Engineer: The target is YqfC, a sporulation protein from Clostridia, or possibly one domain of it, and the binder is a nanobody.

Target sequence: MEEKGERLKLSFGNMLEIPREILMDLPKITLIGDQQFIMENHRGIIEFTGNKVRIAAASGEVEVRGNGLVIRSIFSEEIVLEGKIGSVSFVG

Starting design: QVQLQESGGGLVQAGGSLRLSCAASGSITNPLAMTWYRQAPGKQREWVATMYFDGKTDYASSVEGRFTLSRDNAKNTVYLQMNSLKPEDTAVYYCNLIGSTASYWGQGTQVTVSS

In silico complex, binder last:
């Protein structure tokens, strides 16, 4: 565990030593305006209603609040939500 | 209309096993995943495990290695095999079928693990 998780300056190897598996394990969230939410590296859906979707991640939860939320697709690799997105929060 | 029927709950001693079933009937538009939740008295509902429509599975850390999902597509049924049960697994277990615009819930099945 000599991989330094620090975001050191752009010089000298420390940036290059961020382990790829750490970067691949973080949730990657893409928003298309307030209409579409895409999340990679999820750990499943904890709760789904038309106003709230709670999604597990490696280090906590991602909570999406809004109106008319629907799940367009869900696979182990990614979740796509559509609707009127009001907020996205990292919890916990 | 979609109806879900859970079964397989009961009383078991710690270390024992149970297999829960969730049978779906009716017309389901664009099914995406089937999920098990549980709720102990006085606690919030807790996610347990999800089977995605492509067959992949995810588990909560508290049950990983002990609980296993499987399915029988001919019967529209998903199973939760629960091994090495502990008293803290005591709860009402609910299955939840997630579609693109709505989710559907069963009535729940009680699991009680005695020490």

Where is the site?

Analyst: It centers on two stretches of the target, His42 to Phe48 and Val70 to Ser76, each part strand and part loop, with Arg54 and Glu61 nearby. Numbering runs sequentially along each chain, without an antibody scheme. None of these binders has been made or tested, so all structures and binding effects are predictions. Each variant is built on and compared with the reference, the best design so far.

Engineer: The starting design has no reliable docked position, so its contacts are unknown. What impact does G99T, in CDR3, have on binding strength?

Analyst: Predicted strength is about the same. Threonine restricts a flexible backbone position, but the binder still finds no settled placement.

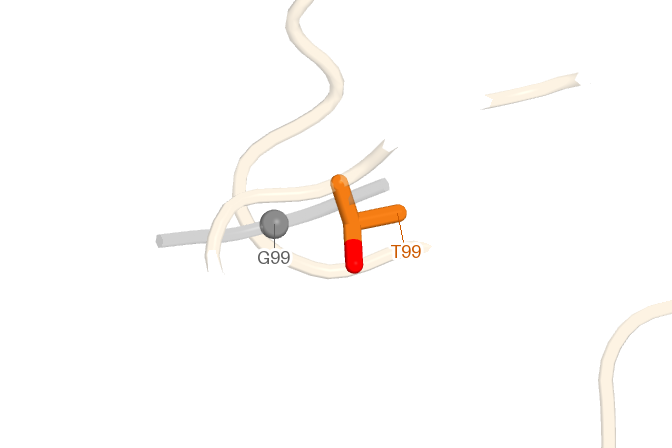
G99T is shown with no target residue close enough to draw; close-ups color the old side chain gray, the new one orange and target residues blue. Dashes in these pictures mark polar contacts in a single prediction; the description keeps to bonds found in a majority of the models.

Engineer: Do L32F in CDR1 and K56L in CDR2 raise binding?

Analyst: They don't; they lower it in the prediction. One adds an aromatic ring and the other removes a positive charge, but there are no dependable contacts to explain the drop.

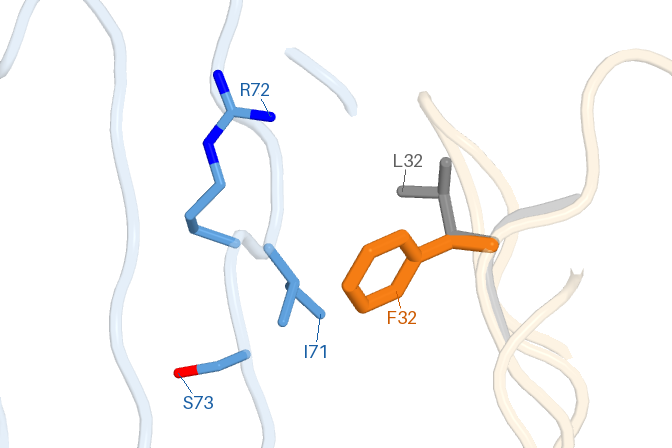
L32F is shown with target Ile71, Arg72 and Ser73, the old binder overlaid on the new pose.

Engineer: Would T35S in CDR1 with S100N in CDR3 tighten or loosen the grip?

Analyst: Neither, likely. Both exchange one small polar side chain for another, and the modelled placement stays uncertain.

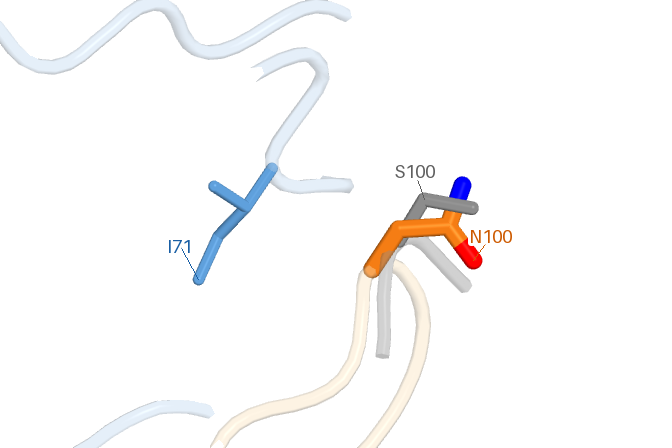
S100N is shown with target Ile71.

Engineer: Does K56D, a charge reversal in CDR2, leave binding intact?

Analyst: Yes, predicted binding is essentially untouched. With the docking unresolved, that says little about which charge suits the position.

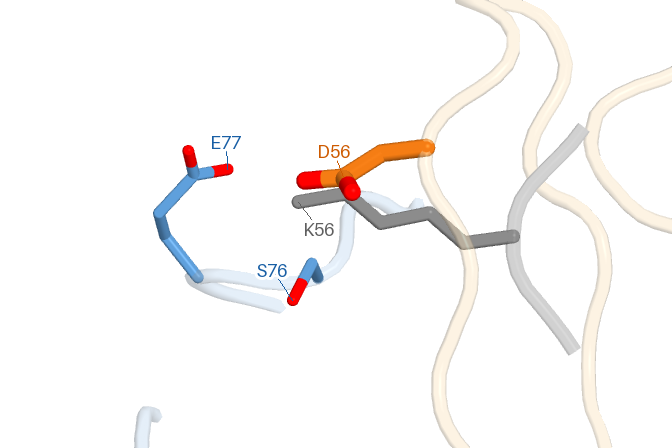
K56D is shown with target Ser76 and Glu77.

Engineer: Would a variant with L32D in CDR1 and Y52V in CDR2 bind any differently from the reference?

Analyst: Yes, more weakly, by prediction. A hydrophobic side chain becomes charged and an aromatic ring disappears. Either could matter, but no trustworthy complex emerges to tell them apart.

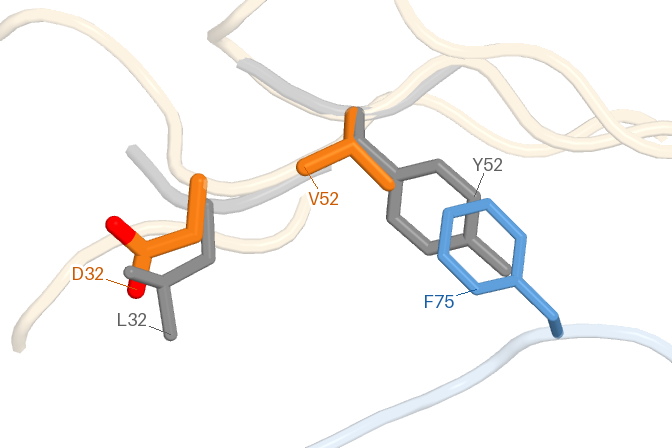
Y52V and L32D are shown with target Phe75, the old binder overlaid on the new pose.

Engineer: What is the effect of T50M and D54W, both in CDR2?

Analyst: Computed binding strength decreases. Both side chains become larger and more hydrophobic, yet the binder remains unplaced and the cause is unclear.

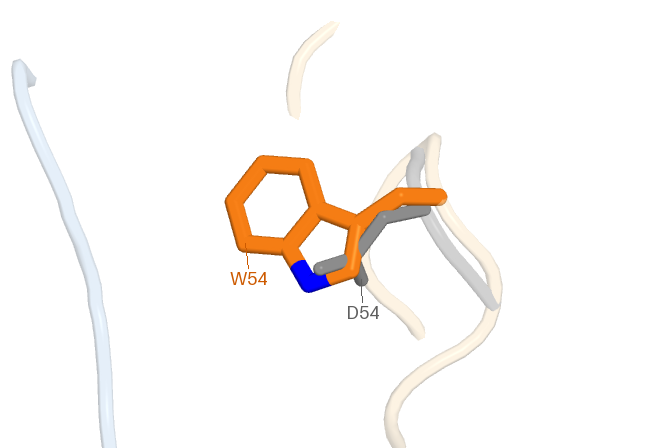
D54W is shown with the old binder overlaid on the new pose and no target residue close enough to draw.

Engineer: Does L32Q on its own raise binding?

Analyst: It doesn't; predicted binding falls. There is still no interface to inspect, but this single mutation suggests that position 32 prefers leucine to a polar side chain of similar size.

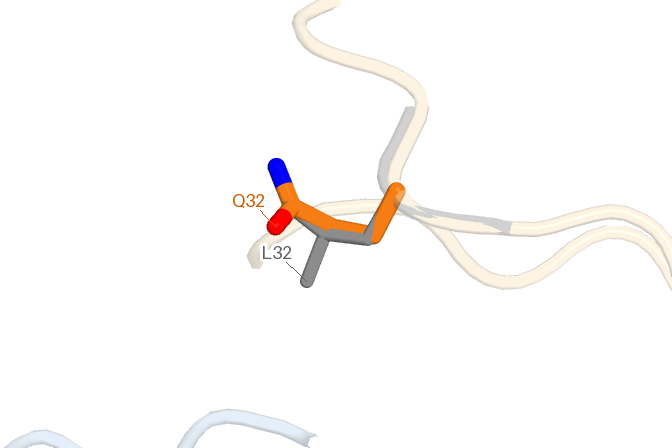
L32Q is shown with the old binder overlaid on the new pose and no target residue close enough to draw.

Engineer: Would Y52S in CDR2, with I98G and S100L in CDR3, tighten or loosen the grip?

Analyst: Loosen it, according to the prediction. Two large side chains are cut back, possibly removing useful packing surface, though the uncertain docking leaves that a guess.

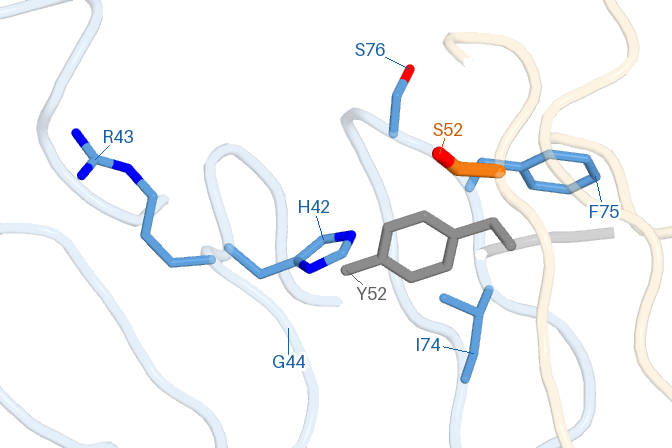
Y52S is shown with target His42, Arg43, Gly44, Ile74, Phe75 and Ser76.

Engineer: Does pairing I98V with G99T in CDR3 leave binding intact?

Analyst: Yes, and it greatly improves predicted binding, so this variant becomes the reference. The binder now has a defined position. Its Val98 rests against target Ile45 and Ile74, while Thr99 grazes target Phe48 and Ile71. Valine is one carbon smaller than isoleucine and may fit that hydrophobic surface better. G99T alone makes little difference, so I98V appears necessary, but whether it needs the threonine is unknown.

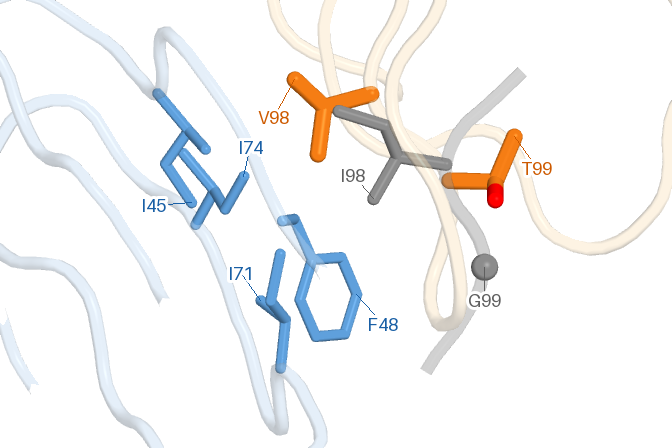
I98V and G99T are shown with target Ile45, Phe48, Ile71 and Ile74.

Engineer: In this reference, the binder's Tyr52 lies against target His42, Ile74, Phe75 and Ser76. Would Y52F bind any differently?

Analyst: Yes, it is predicted to bind far more weakly. Phenylalanine keeps contact with target Ile74, Phe75 and Ser76 but loses His42, and the hydrogen bond from binder Asp58 to target Ser76 disappears too. Only a hydroxyl is removed, so that group probably helps seat CDR2 against the polar edge of the site.

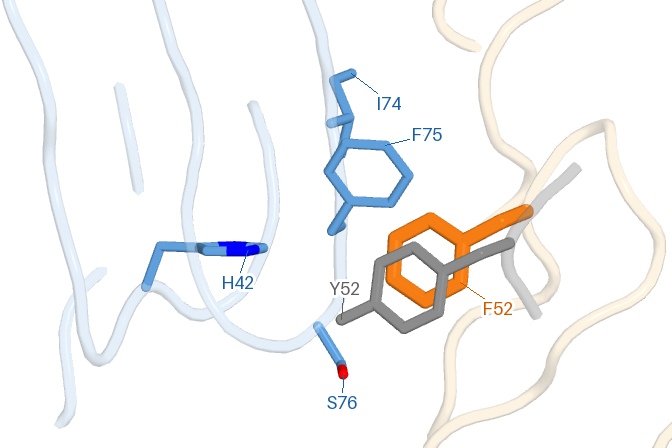
Y52F is shown with target His42, Ile74, Phe75 and Ser76.

Engineer: The binder's Leu32 sits against target Ile71 and Ile74, and Ala102 in CDR3 just brushes target Phe48. What impact do L32Q and A102F have together?

Analyst: Predicted binding strength decreases sharply, and the defined pose is lost. A polar amide is probably a poor partner for those isoleucines, consistent with the earlier L32Q result. The phenylalanine's share cannot be separated out.

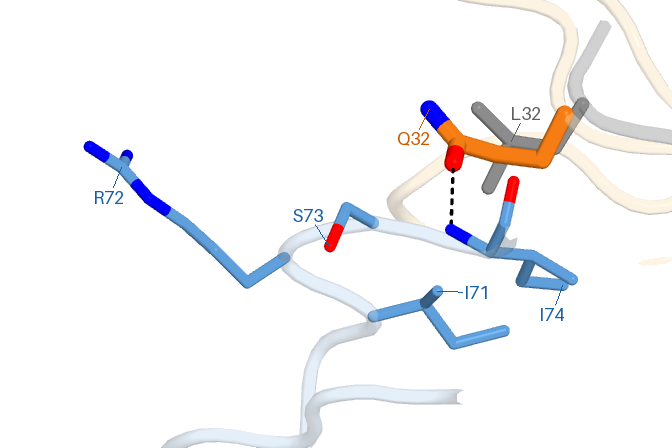
L32Q is shown with target Ile71, Arg72, Ser73 and Ile74.

Engineer: The binder's Ser100 forms a backbone-to-backbone hydrogen bond with target Ile71, and Ser103 in CDR3 bonds to the backbone of target Phe48. Does changing both, through S100L and S103Y, along with L32I, raise binding?

Analyst: It doesn't; it lowers predicted binding greatly, and the placement becomes unreliable. Isoleucine branches closer to the backbone than leucine, and both serines give way to bulkier residues. Poor fit is plausible at any of these positions.

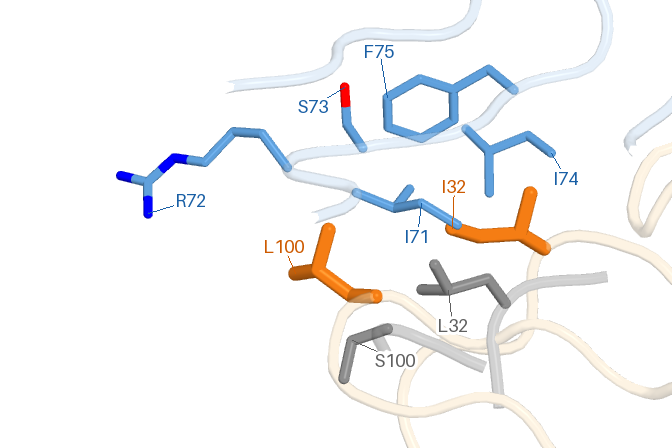
L32I and S100L are shown with target Ile71, Arg72, Ser73, Ile74 and Phe75.

Engineer: The binder's Phe53, in CDR2, makes no consistent contact with the target. Would F53S tighten or loosen the grip?

Analyst: Tighten it, the prediction says, and this becomes the reference. Ser53 only skims target Phe75, but binder Asp54 now leans on that ring, and Asn96 in CDR3 gains a hydrogen bond to the backbone of target Ile45. Removing an unused bulky side chain may let the loops settle closer.

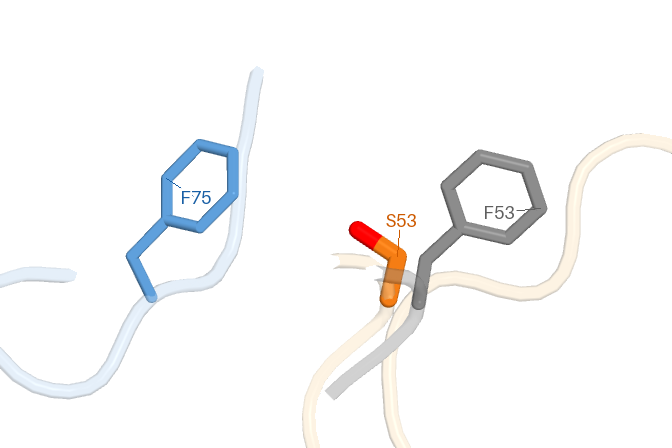
F53S is shown with target Phe75.

Engineer: The binder's Lys56 now contacts target Ser76 and forms a salt bridge with target Glu77. Does K56D leave binding intact here?

Analyst: No, it impairs predicted binding. Asp56 puts a negative charge close to target Glu77, and the bond from binder Asn96 to target Ile45 is lost. Trading attraction for repulsion probably explains the drop. The same mutation may be neutral in the starting design because that has no settled interface to disturb.

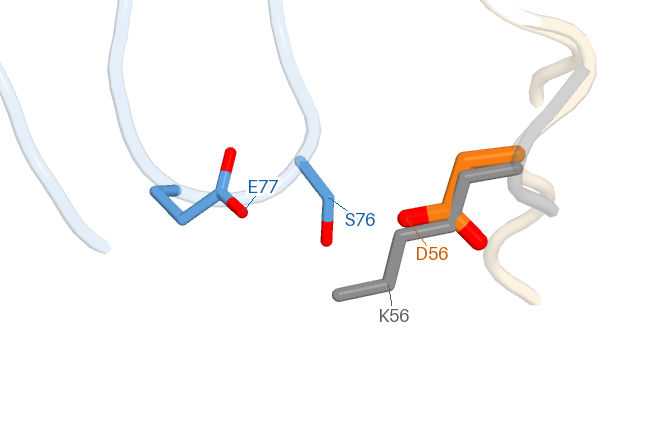
K56D is shown with target Ser76 and Glu77.

Engineer: The binder's Ser53 lightly touches target Phe75, Asp58 in CDR2 hydrogen bonds to target Ser76, and Ser103 bonds to the backbone of target Phe48. Would S53G, D58E and S103Q together bind any differently?

Analyst: Yes, far more weakly in the prediction, with no dependable docking left. Glutamate and glutamine may overreach bonds made by shorter side chains, and glycine may loosen CDR2. No single mutation can be blamed.

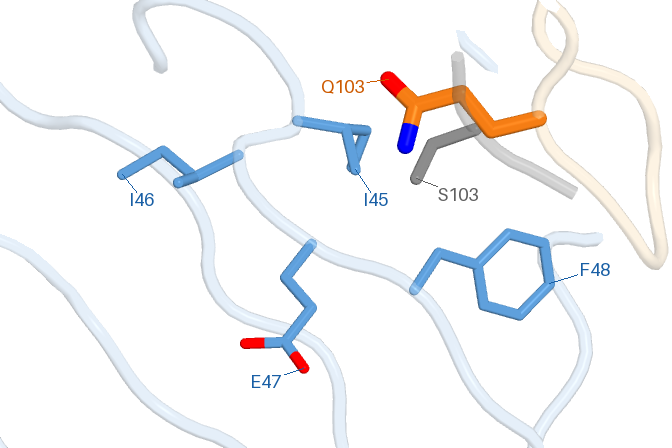
S103Q is shown with target Ile45, Ile46, Glu47 and Phe48.

Engineer: The binder's Val98 rests on target Ile45 and Ile74, while Ser100 in this reference only grazes target Phe48. What is the impact of V98Y with S100F?

Analyst: Computed binding strength decreases greatly, and the binder no longer holds a clear position. Two aromatic rings may crowd a space that suits small residues, although neither is examined alone.

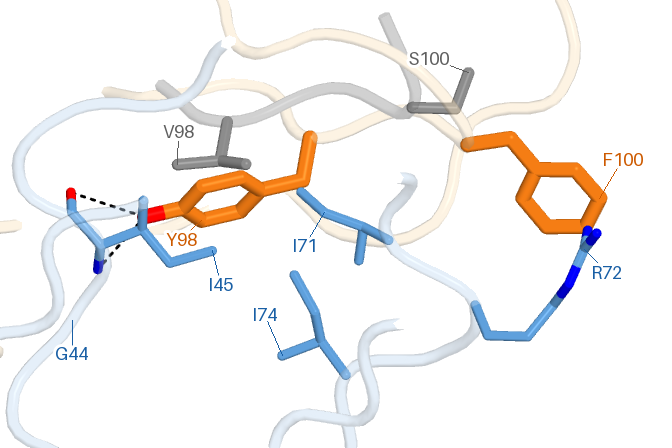
V98Y and S100F are shown with target Gly44, Ile45, Ile71, Arg72 and Ile74.

Engineer: The binder's Met34, in CDR1, has no lasting target contact. Lys56 still meets target Ser76 and Glu77, and Ser103 still bonds to the backbone of target Phe48. Do M34V, K56D and S103L together raise binding?

Analyst: They do, by prediction, and this variant becomes the reference. Leu103 lies along target Ile45, Ile46, Glu47 and Phe48, and binder Ser100 regains its backbone bond to target Ile71. Val34 makes no regular contact, and Asp56 only brushes target Ser76. K56D alone is unfavorable on the same reference, so the gain probably comes despite it. Leucine's broader hydrophobic contact is an appealing explanation, but an indirect effect of M34V remains possible.

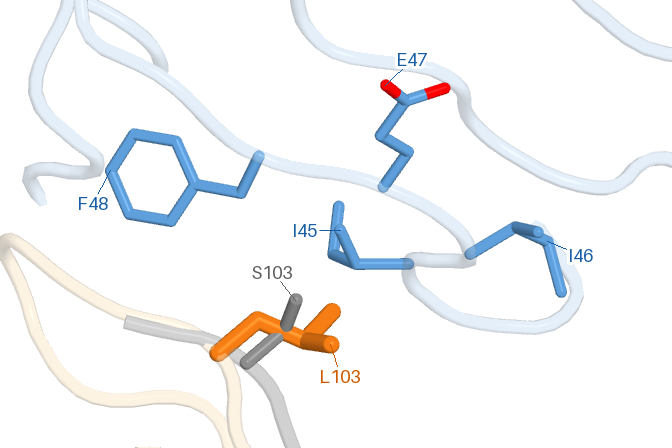
S103L is shown with target Ile45, Ile46, Glu47 and Phe48.

Engineer: Which design is best overall?

Analyst: That one, carrying M34V, F53S, K56D, I98V, G99T and S103L. It is predicted to bind far better than the starting design, with a confidently modelled interface.

Final design: QVQLQESGGGLVQAGGSLRLSCAASGSITNPLAVTWYRQAPGKQREWVATMYSDGDTDYASSVEGRFTLSRDNAKNTVYLQMNSLKPEDTAVYYCNLVTSTALYWGQGTQVTVSS

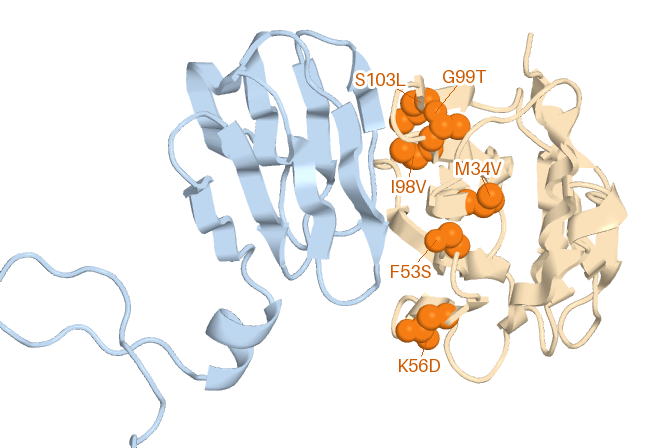
The whole final complex is shown with the target pale blue, the binder pale orange and side chains that differ from the start as orange spheres.

Engineer: So what does this target want from a binder?

Analyst: The predictions favor moderately sized hydrophobic side chains over its exposed nonpolar surface. That means binder Leu32 on target Ile71 and Ile74, helped by Ala33 on Ile74, then Val98 on target Ile45 and Ile74, and Leu103 along target Ile45 to Phe48. Val98 is supported only alongside Thr99. In CDR2 they favor tyrosine at 52, hydroxyl included, serine over phenylalanine at 53, and keeping Asp58 within reach of target Ser76.

The target's backbone also offers hydrogen bonds: binder Asn96 meets target Ile45, and binder Ser100 meets target Ile71. The framework takes part as well, although no variant probes it. Binder Tyr37 and Trp105 bond to the backbone of target Arg43 and Ile46 respectively, binder Trp47 lies against target Arg43, and binder Arg45 forms a salt bridge with target Glu61 despite sitting near target Arg54.

The predictions argue against glutamine at binder position 32 and against removing the hydroxyl at 52. Less certainly, because the evidence comes from combined mutations, they discourage other replacements of Leu32 and bulky residues at 98 and 100. A negative charge at 56 is tolerated in the final design, but lysine, which can pair with target Glu77, is favored when the two are compared directly on a docked binder.